Designing a minibinder against a CMP/dCMP-type deaminase domain-containing protein

The target is a CMP/dCMP-type deaminase domain-containing protein, with this sequence: MRYLSGSEEKKALEYLTKVTQIALSSTCERSRCGSIIVQNDEIIGSGFNSPPQNKEESRRCSDPKESYHKKVKDTTCCVHAEQRAIIDALRNNSNQLSSSRLYFIRVDEDGIPLHAGKPYCTICSKMALDVGIEEFVLWHEDGICVYDTNEYNTLSFQYSE

The starting binder is: NKNKLAFLFKLLYFMQFGDNEKKFKEFFKKQFRNFLEDFKDKLSEEEIKKLEEKYYEKMLEVFRKKKKGELSASELLEALSKIIDEAEEEAKSQ

In silico complex, binder last:
């Protein structure tokens, strides 16, 4: 991983403000998030987290998690912003996914951008590896951080508080 | 300075997508104080208020230019970055 500085940092800030705007469309009750995928200075995919198809009838946030059988592995009802950005890029720009860069932002209740936590999403990073996304960009307290996608995947399986 | 980047990012976002000067004043005051957190032991409350008033007026001028369509996103970023660097240097020199 590496922290950005200079012109790279300024460029990433421009992308992160666009991701912040996308995150405002999220209907997630826990954490509103946005993501974009960039190749050659073009946004090739974008997404925010919400229930499947953006349909409220698919929302399961009130379901008690302990009521699910142990074979139910993903009890999160919302499609992740990263997953949606990947689906969008596959649908519209699939030939540009190889060696691309993914940006992620979450916002508070007032729509103000928040620092990201450590890499945690194993599903998002596995999908990113399979489509050839090379880098993940997160905004940490110490700055804008770029992870190789393989590094992010490894760290997500090692996640601890 | 980690507080400098956070201040820059939040200002950049607010000025691109916000349109209310009263909300901007409240937002700026909070974020400016957070930005100066590392200097709180070196600066009196009076010095902080003086810096806040000075730099609020500079930022308000930039906000108004952005809302009139006089600044691109890149020009806004450069203007904000310059003003924040000036504020940091002035806070250090107190």
């Amino acid at each position: 991983m590496r922290y950005l500085s200079g012109s790279e940092e300024k460029k990433a800030l421009e992308y992160l403000t666009k991701v912040t705007q996308i995150a405002l469309s999220s209907t997630c009750e826990r954490s509103r998030c946005g993501s974009i995928i960039v190749q050659n200075d073009e946004i090739i995919g974008s997404g925010f987290n919400s229930p499947p198809q953006n349909k409220e009838e698919s929302r399961r946030c009130s379901d008690p998690k302990e009521s699910y059988h142990k074979k139910v592995k993903d009890t999160t009802c919302c499609v992740h912003a990263e997953q949606r950005a990947i689906i969008d890029a596959l649908r519209n720009n699939s030939n540009q996914l190889s060696s691309s860069r993914l940006y992620f932002i979450r916002v508070d209740e007032d729509g103000i951008p928040l620092h990201a936590g450590k890499p945690y999403c194993t599903i998002c990073s596995k999908m990113a590896l399979d489509v050839g996304i090379e880098e993940f960009v997160l905004w940490h307290e110490d700055g804008i951080c770029v992870y190789d996608t393989n590094e992010y995947n490894t760290l997500s399986f090692q996640y601890s508080e | 300075n980690k507080n400098k980047l956070a201040f820059l990012f939040k200002l950049l976002y607010f000025m691109q997508f916000g349109d209310n000067e009263k909300k901007f004043k409240e937002f700026f005051k909070k974020q400016f104080r957070n930005f100066l957190e590392d200097f709180k032991d070196k600066l009196s409350e009076e010095e902080i208020k003086k810096l806040e008033e000075k730099y609020y007026e500079k930022m308000l001028e930039v906000f108004r230019k952005k809302k009139k369509g006089e600044l691109s996103a890149s020009e806004l970023l450069e203007a904000l970055s310059k003003i924040i660097d000036e504020a940091e240097e002035e806070a250090k020199s107190q």

All structures and outcomes here are computed by structure prediction, and none is measured in an assay.

The first mutant carries p.Ser74Thr in the binder's fourth helix, where serine only grazes target Glu14. Predicted affinity is essentially unchanged. Threonine grazes the same residue, so its extra methyl group seems to add little, and the starting design remains the parent, the best design so far.

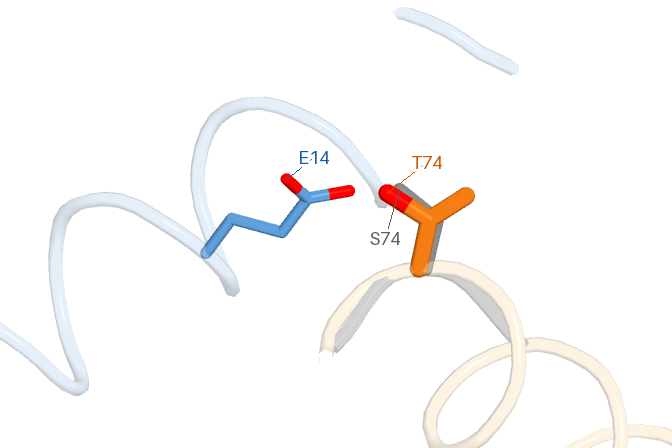
The p.Ser74Thr substitution beside target Glu14, with the old side chain gray, the new one orange and target residues blue. Only one of the repeated predictions is pictured each time, with dashes for its possible hydrogen bonds; the discussion ignores those that don't recur across predictions.

Next come p.Phe9Trp, p.Gln16Leu and p.Phe17Tyr, all in the first helix. Binder Phe9 sits among target Leu13, Leu16, Thr17, Ile105, Pro113 and Trp139. Binder Gln16 hydrogen-bonds to target Thr17, while binder Phe17 rests against target Thr17 and Gln21. Predicted affinity decreases sharply, and the mutant is dropped. The model cannot place it reliably on the target. Tryptophan may be too bulky for the pocket, though the other substitutions could contribute.

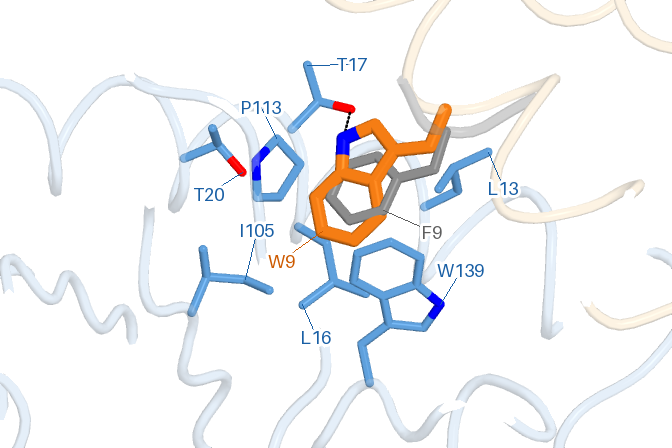
The p.Phe9Trp substitution among target Leu13, Leu16, Thr17, Ile105, Pro113 and Trp139.

With p.Phe9Tyr alone, the ring in that largely hydrophobic pocket acquires a hydroxyl group. The modelled interface deteriorates severely, so Phe9 stays. No dependable binding mode emerges, which suggests that the pocket has no room for the hydroxyl or no hydrogen-bond partner to pay for burying it.

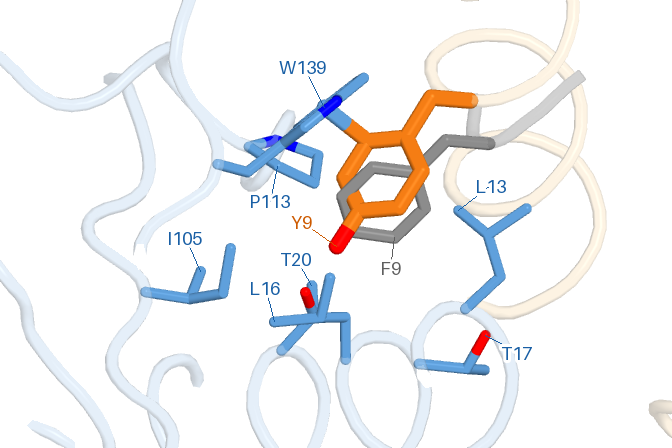
The p.Phe9Tyr substitution with target Leu13, Leu16, Thr17, Ile105, Pro113 and Trp139.

Another mutant combines p.Leu5Val, p.Ala6Leu and p.Leu12Phe along the first helix. Binder Leu5 contacts target Glu9, Leu13, Gly143 and Ile144, binder Ala6 meets target Trp139, and binder Leu12 lies against target Leu13 and Thr17. The combination is predicted to diminish binding greatly and is discarded. Its placement is uncertain, but shortening one side chain while enlarging two others could well spoil a close fit.

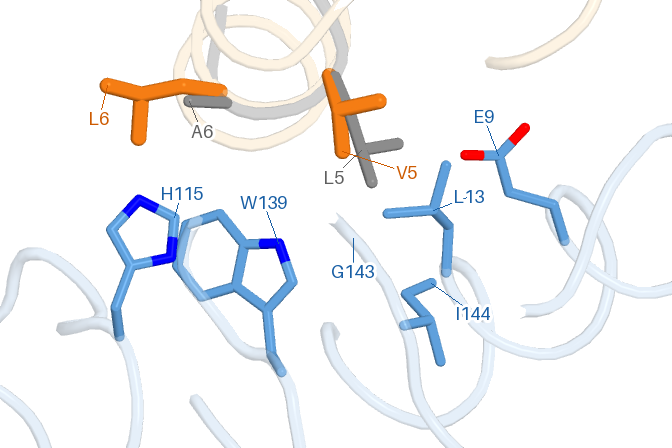
The p.Leu5Val and p.Ala6Leu substitutions near target Glu9, Leu13, Trp139 and Ile144.

The substitution p.Ser72Asp falls in a binder loop, where serine makes no lasting contact with the target. Predicted affinity holds steady, and the parent is retained. Aspartate also stays clear of the target. Elsewhere, binder Lys2 gains a salt bridge to target Asp142, without apparent benefit.

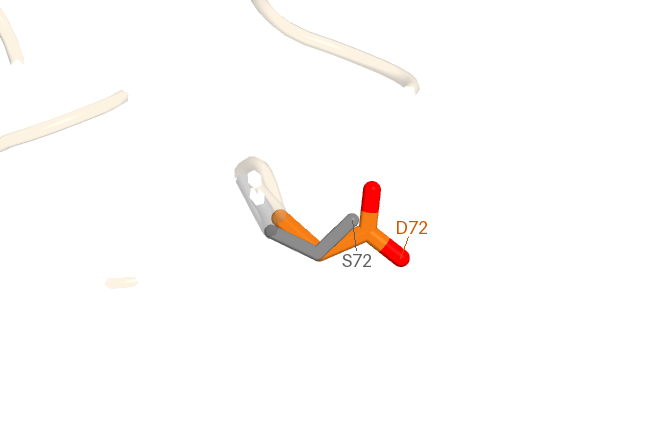
The p.Ser72Asp substitution, with no target residue close enough to draw.

Now p.Lys2Asn and p.Leu5Ala in the first helix join p.Phe27Met in the second. Binder Lys2 forms a salt bridge with target Glu141, binder Leu5 nestles by target Leu13 and Ile144, and binder Phe27 brushes target Ile112. A large decrease in predicted affinity rules this mutant out. The model finds no convincing arrangement, perhaps because losing both a charge pair and leucine's packing loosens the start of the helix.

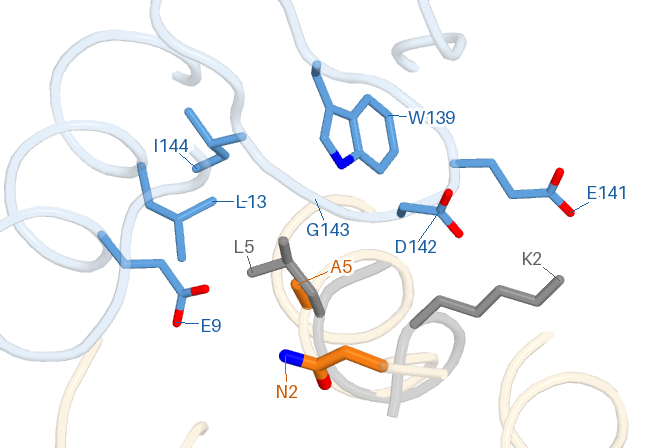
The p.Leu5Ala and p.Lys2Asn substitutions, laid onto the parent's pose, near target Glu9, Leu13, Glu141 and Ile144.

The next pair is p.Lys10Arg and p.Ser81Gln. In the first helix, binder Lys10 leans on target Ile112, and in the fourth, binder Ser81 just reaches target Lys10. The modelled interface improves, making this mutant the new parent. Binder Arg10 keeps the contact with target Ile112, extends to Pro113 and hydrogen-bonds to that proline's backbone. Binder Gln81 has no steady partner, so arginine's longer reach is the likelier explanation, although the two are not separated.

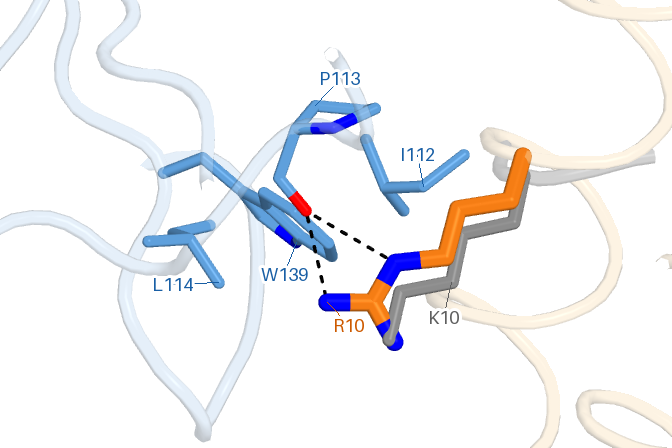
The p.Lys10Arg substitution beside target Ile112, Pro113, Leu114 and Trp139.

On this parent, p.Arg10Glu is paired with p.Gln16Leu. Binder Arg10 holds target Ile112 and Pro113, while binder Gln16 now only skims target Thr17. Predicted affinity decreases steeply, and neither is kept. No reliable complex is obtained. Glutamate cannot donate arginine's hydrogen bond and brings negative charge toward a loop containing target Asp110, but leucine at binder position 16, also present in an earlier discarded mutant, may share the responsibility.

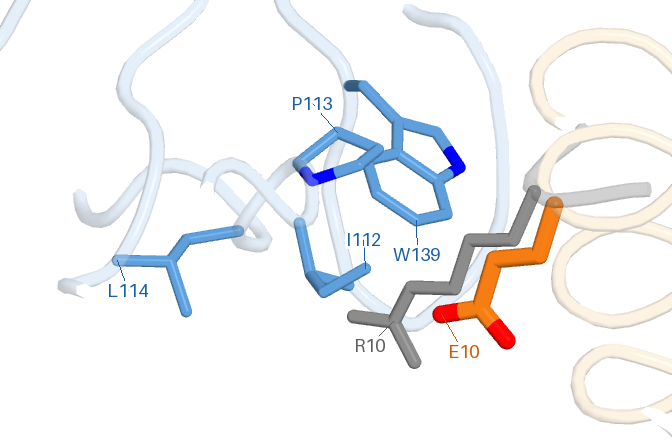
The p.Arg10Glu substitution near target Ile112, Pro113, Leu114 and Trp139.

The substitutions p.Leu5Gln, p.Phe9Ile and p.Leu12Asn alter three first-helix residues that all touch target Leu13, including the ring in the pocket. The modelled interface deteriorates badly, and the parent stands. Binder Gln5 hydrogen-bonds to target Glu9 and Trp139, and binder Asn12 to target Thr17. However, binder Ile9 reaches only target Leu13 and Trp139, and binder Tyr13 loses its packing against target Thr17 and Gln21. New hydrogen bonds apparently cannot make up for so much lost nonpolar contact.

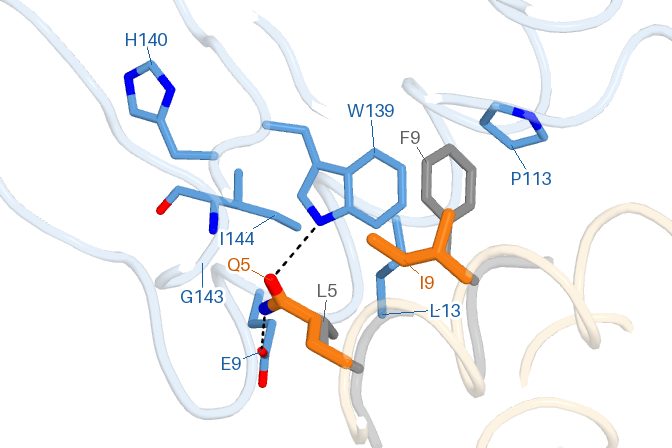
The p.Phe9Ile and p.Leu5Gln substitutions with target Glu9, Leu13, Pro113 and Trp139.

The following mutant has p.Lys2Gln, p.Leu5Ile and p.Tyr13Asn. Binder Lys2 pairs with target Glu141, binder Leu5 touches target Glu9, Leu13 and Gly143, and binder Tyr13 lies across target Thr17, Thr20 and Gln21. Together they are predicted to diminish binding drastically and are set aside. With no trustworthy model of the complex, the cause is unclear, although this is another loss that involves replacing binder Leu5.

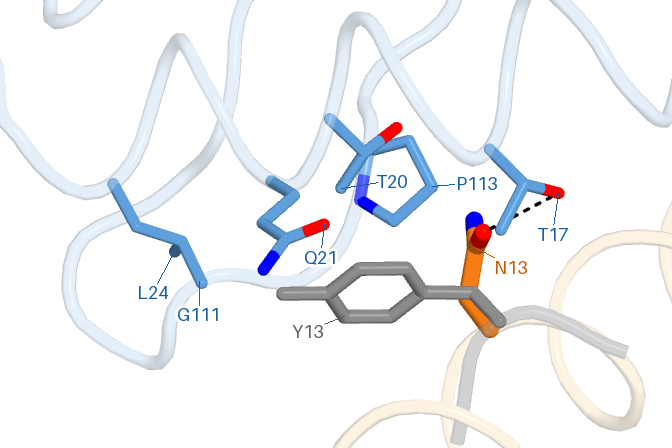
The p.Tyr13Asn substitution near target Thr17, Thr20, Gln21 and Pro113.

A single substitution, p.Tyr13Ala, removes the ring that lies over target Thr17, Thr20 and Gln21. Predicted affinity increases, and this becomes the parent. Binder Ala13 touches target Pro113, binder Phe9 reaches target Thr20, binder Phe14 meets target Ile112, and binder Gln16 hydrogen-bonds to the backbone of target Thr17. In exchange, binder Arg10 loses its hydrogen bond, and binder Leu12 and Phe17 slip off target Thr17. A tiny, helix-favoring side chain probably lets the helix settle more comfortably. Asparagine was never tried alone here, so it offers no clean comparison.

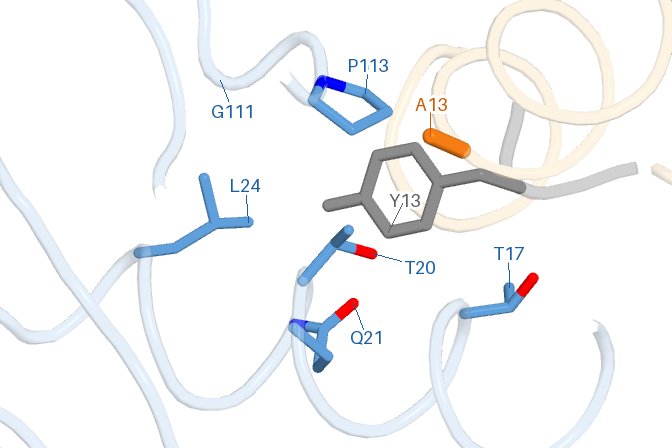
The p.Tyr13Ala substitution near target Thr17, Thr20, Gln21 and Pro113.

Then come p.Leu5Thr, p.Arg10Val and p.Gln81Ser. Binder Leu5 contacts target Glu9, Leu13, Gly143 and Ile144, binder Arg10 rests on target Ile112, and binder Gln81 has no regular partner. Predicted affinity decreases, so the parent is unchanged. Binder Thr5 hydrogen-bonds to target Glu9 but misses Leu13 and Gly143, binder Val10 still touches target Ile112, and binder Ser81 stays free. Binder Gln16 lets go of target Thr17, though binder Phe17 regains it. Thinner packing at position 5 is one plausible cause.

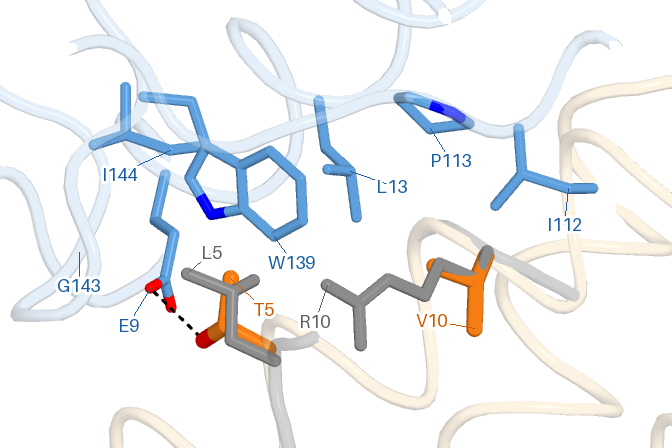
The p.Leu5Thr and p.Arg10Val substitutions with target Glu9, Leu13, Ile112 and Ile144.

Another mutant spans three helices with p.Gln16Asn, p.Phe28Tyr and p.Ala73Leu. Binder Gln16 hydrogen-bonds to target Thr20 and the backbone of Thr17, while binder Phe28 and Ala73 have no consistent target contact. The set is predicted to boost binding, and all three pass into the new parent. Binder Leu73 reaches from the fourth helix to target Glu14, Thr17 and Lys18. Binder Asn16 touches target Thr17 without the hydrogen bonds, and binder Tyr28 stays off the interface. Binder Arg10 gains target Trp139 and binder Leu77 gains target Leu13, while some first-helix packing is lost. Leucine covering the nonpolar parts of polar side chains is a plausible source of the gain, but it is not tested alone.

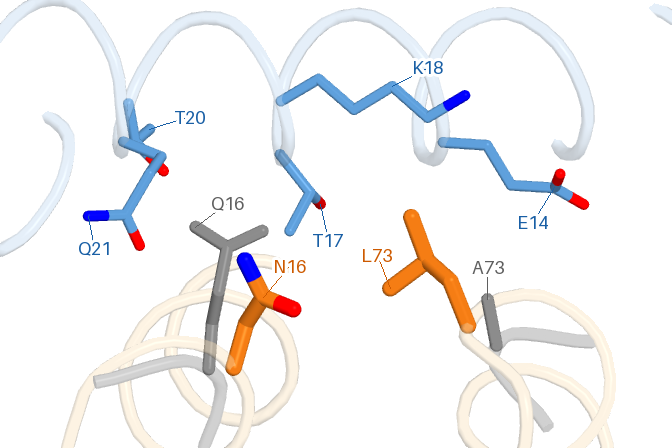
The p.Gln16Asn and p.Ala73Leu substitutions against target Glu14, Thr17, Lys18 and Thr20.

Near the binder's N-terminus, p.Lys2Arg replaces a lysine lying against target Glu141. The modelled interface is about as good as before, and lysine stays. Arginine forms salt bridges with target Glu141 and Asp142, but these are probably exposed enough that water offsets their value.

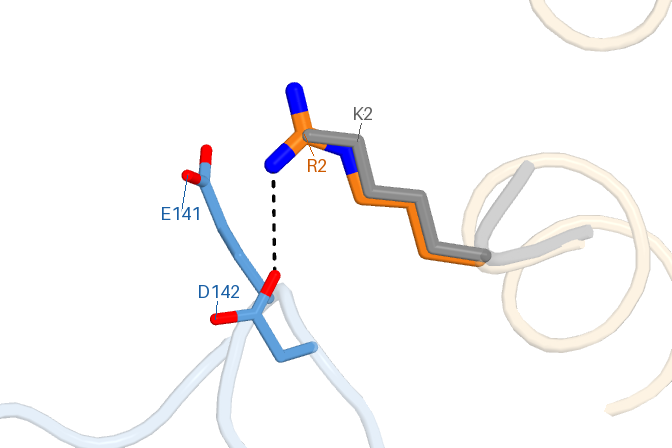
The p.Lys2Arg substitution beside target Glu141 and Asp142.

Next, p.Lys2Arg returns with p.Ser74Thr and p.Gln81Asp. Binder Lys2 touches target Glu141, while binder Ser74 and Gln81 graze target Glu14 and Lys10, respectively. Predicted affinity scarcely moves, and the parent is kept. Binder Arg2 pairs with target Asp142, and binder Thr74 hydrogen-bonds to target Glu14. Binder Asp81 forms a salt bridge with target Lys10 as binder Glu78 loses its own, which looks like a simple exchange of partners.

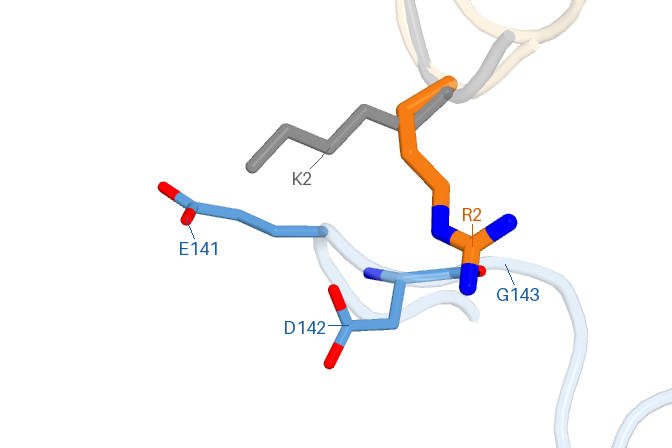
The p.Lys2Arg substitution near target Glu141, Asp142 and Gly143.

A further mutant carries p.Phe17Ser, p.Lys22Glu and p.Lys65Arg. Binder Phe17 now rests on target Leu24 and Gly111, while the two lysines, in the second and third helices, make no persistent target contact. Predicted affinity stays level, and the substitutions are not adopted. Binder Ser17 only brushes target Gln21 and Leu24, and the other new residues stay off the target. Small gains and losses along the first helix may cancel, suggesting that this ring is dispensable.

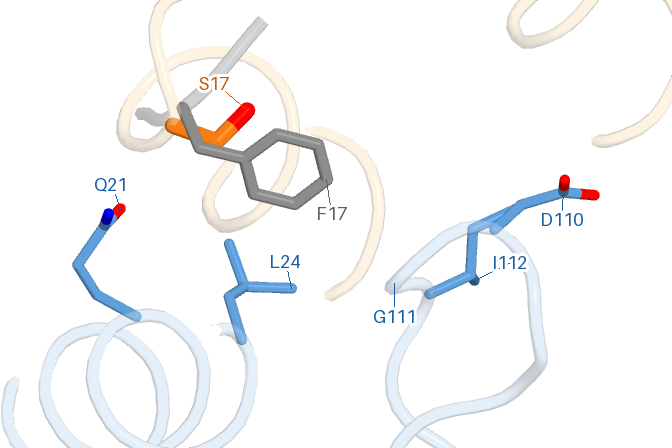
The p.Phe17Ser substitution near target Gln21, Leu24 and Gly111.

The best design overall carries p.Lys10Arg, p.Tyr13Ala, p.Gln16Asn, p.Phe28Tyr, p.Ala73Leu and p.Ser81Gln. Its interface is modelled with confidence, and its predicted affinity is far above that of the starting design. Its sequence is: NKNKLAFLFRLLAFMNFGDNEKKFKEFYKKQFRNFLEDFKDKLSEEEIKKLEEKYYEKMLEVFRKKKKGELSLSELLEALQKIIDEAEEEAKSQ

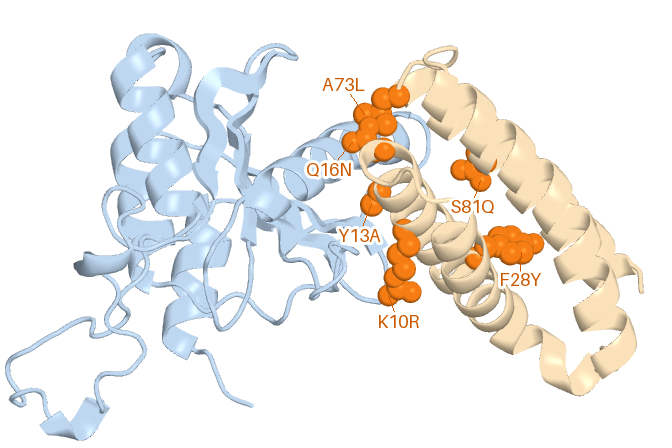
The final complex, with the target pale blue, the binder pale orange and side chains that differ from the start as orange spheres.

The predictions favor a binder whose first helix fits closely into the hydrophobic patch formed by target Leu13, Leu16, Ile105, Pro113 and Trp139. Binder position 9 wants phenylalanine, and position 13 does better with alanine than tyrosine. With less certainty, since their substitutions came in groups, the predictions also favor leucine at binder positions 5 and 12, a small residue at 6, arginine at 10 against target Ile112 and Trp139, and leucine at 73 over target Glu14, Thr17 and Lys18.

They argue against enlarging binder Phe9, adding a hydroxyl to it, or trading the surrounding nonpolar packing for hydrogen bonds. Every mutant that replaces binder Leu5, puts glutamate at position 10 or puts leucine at 16 fares worse, though always alongside other substitutions. Extra salt bridges at the rim, to target Lys10, Glu141 or Asp142, bring no clear predicted gain.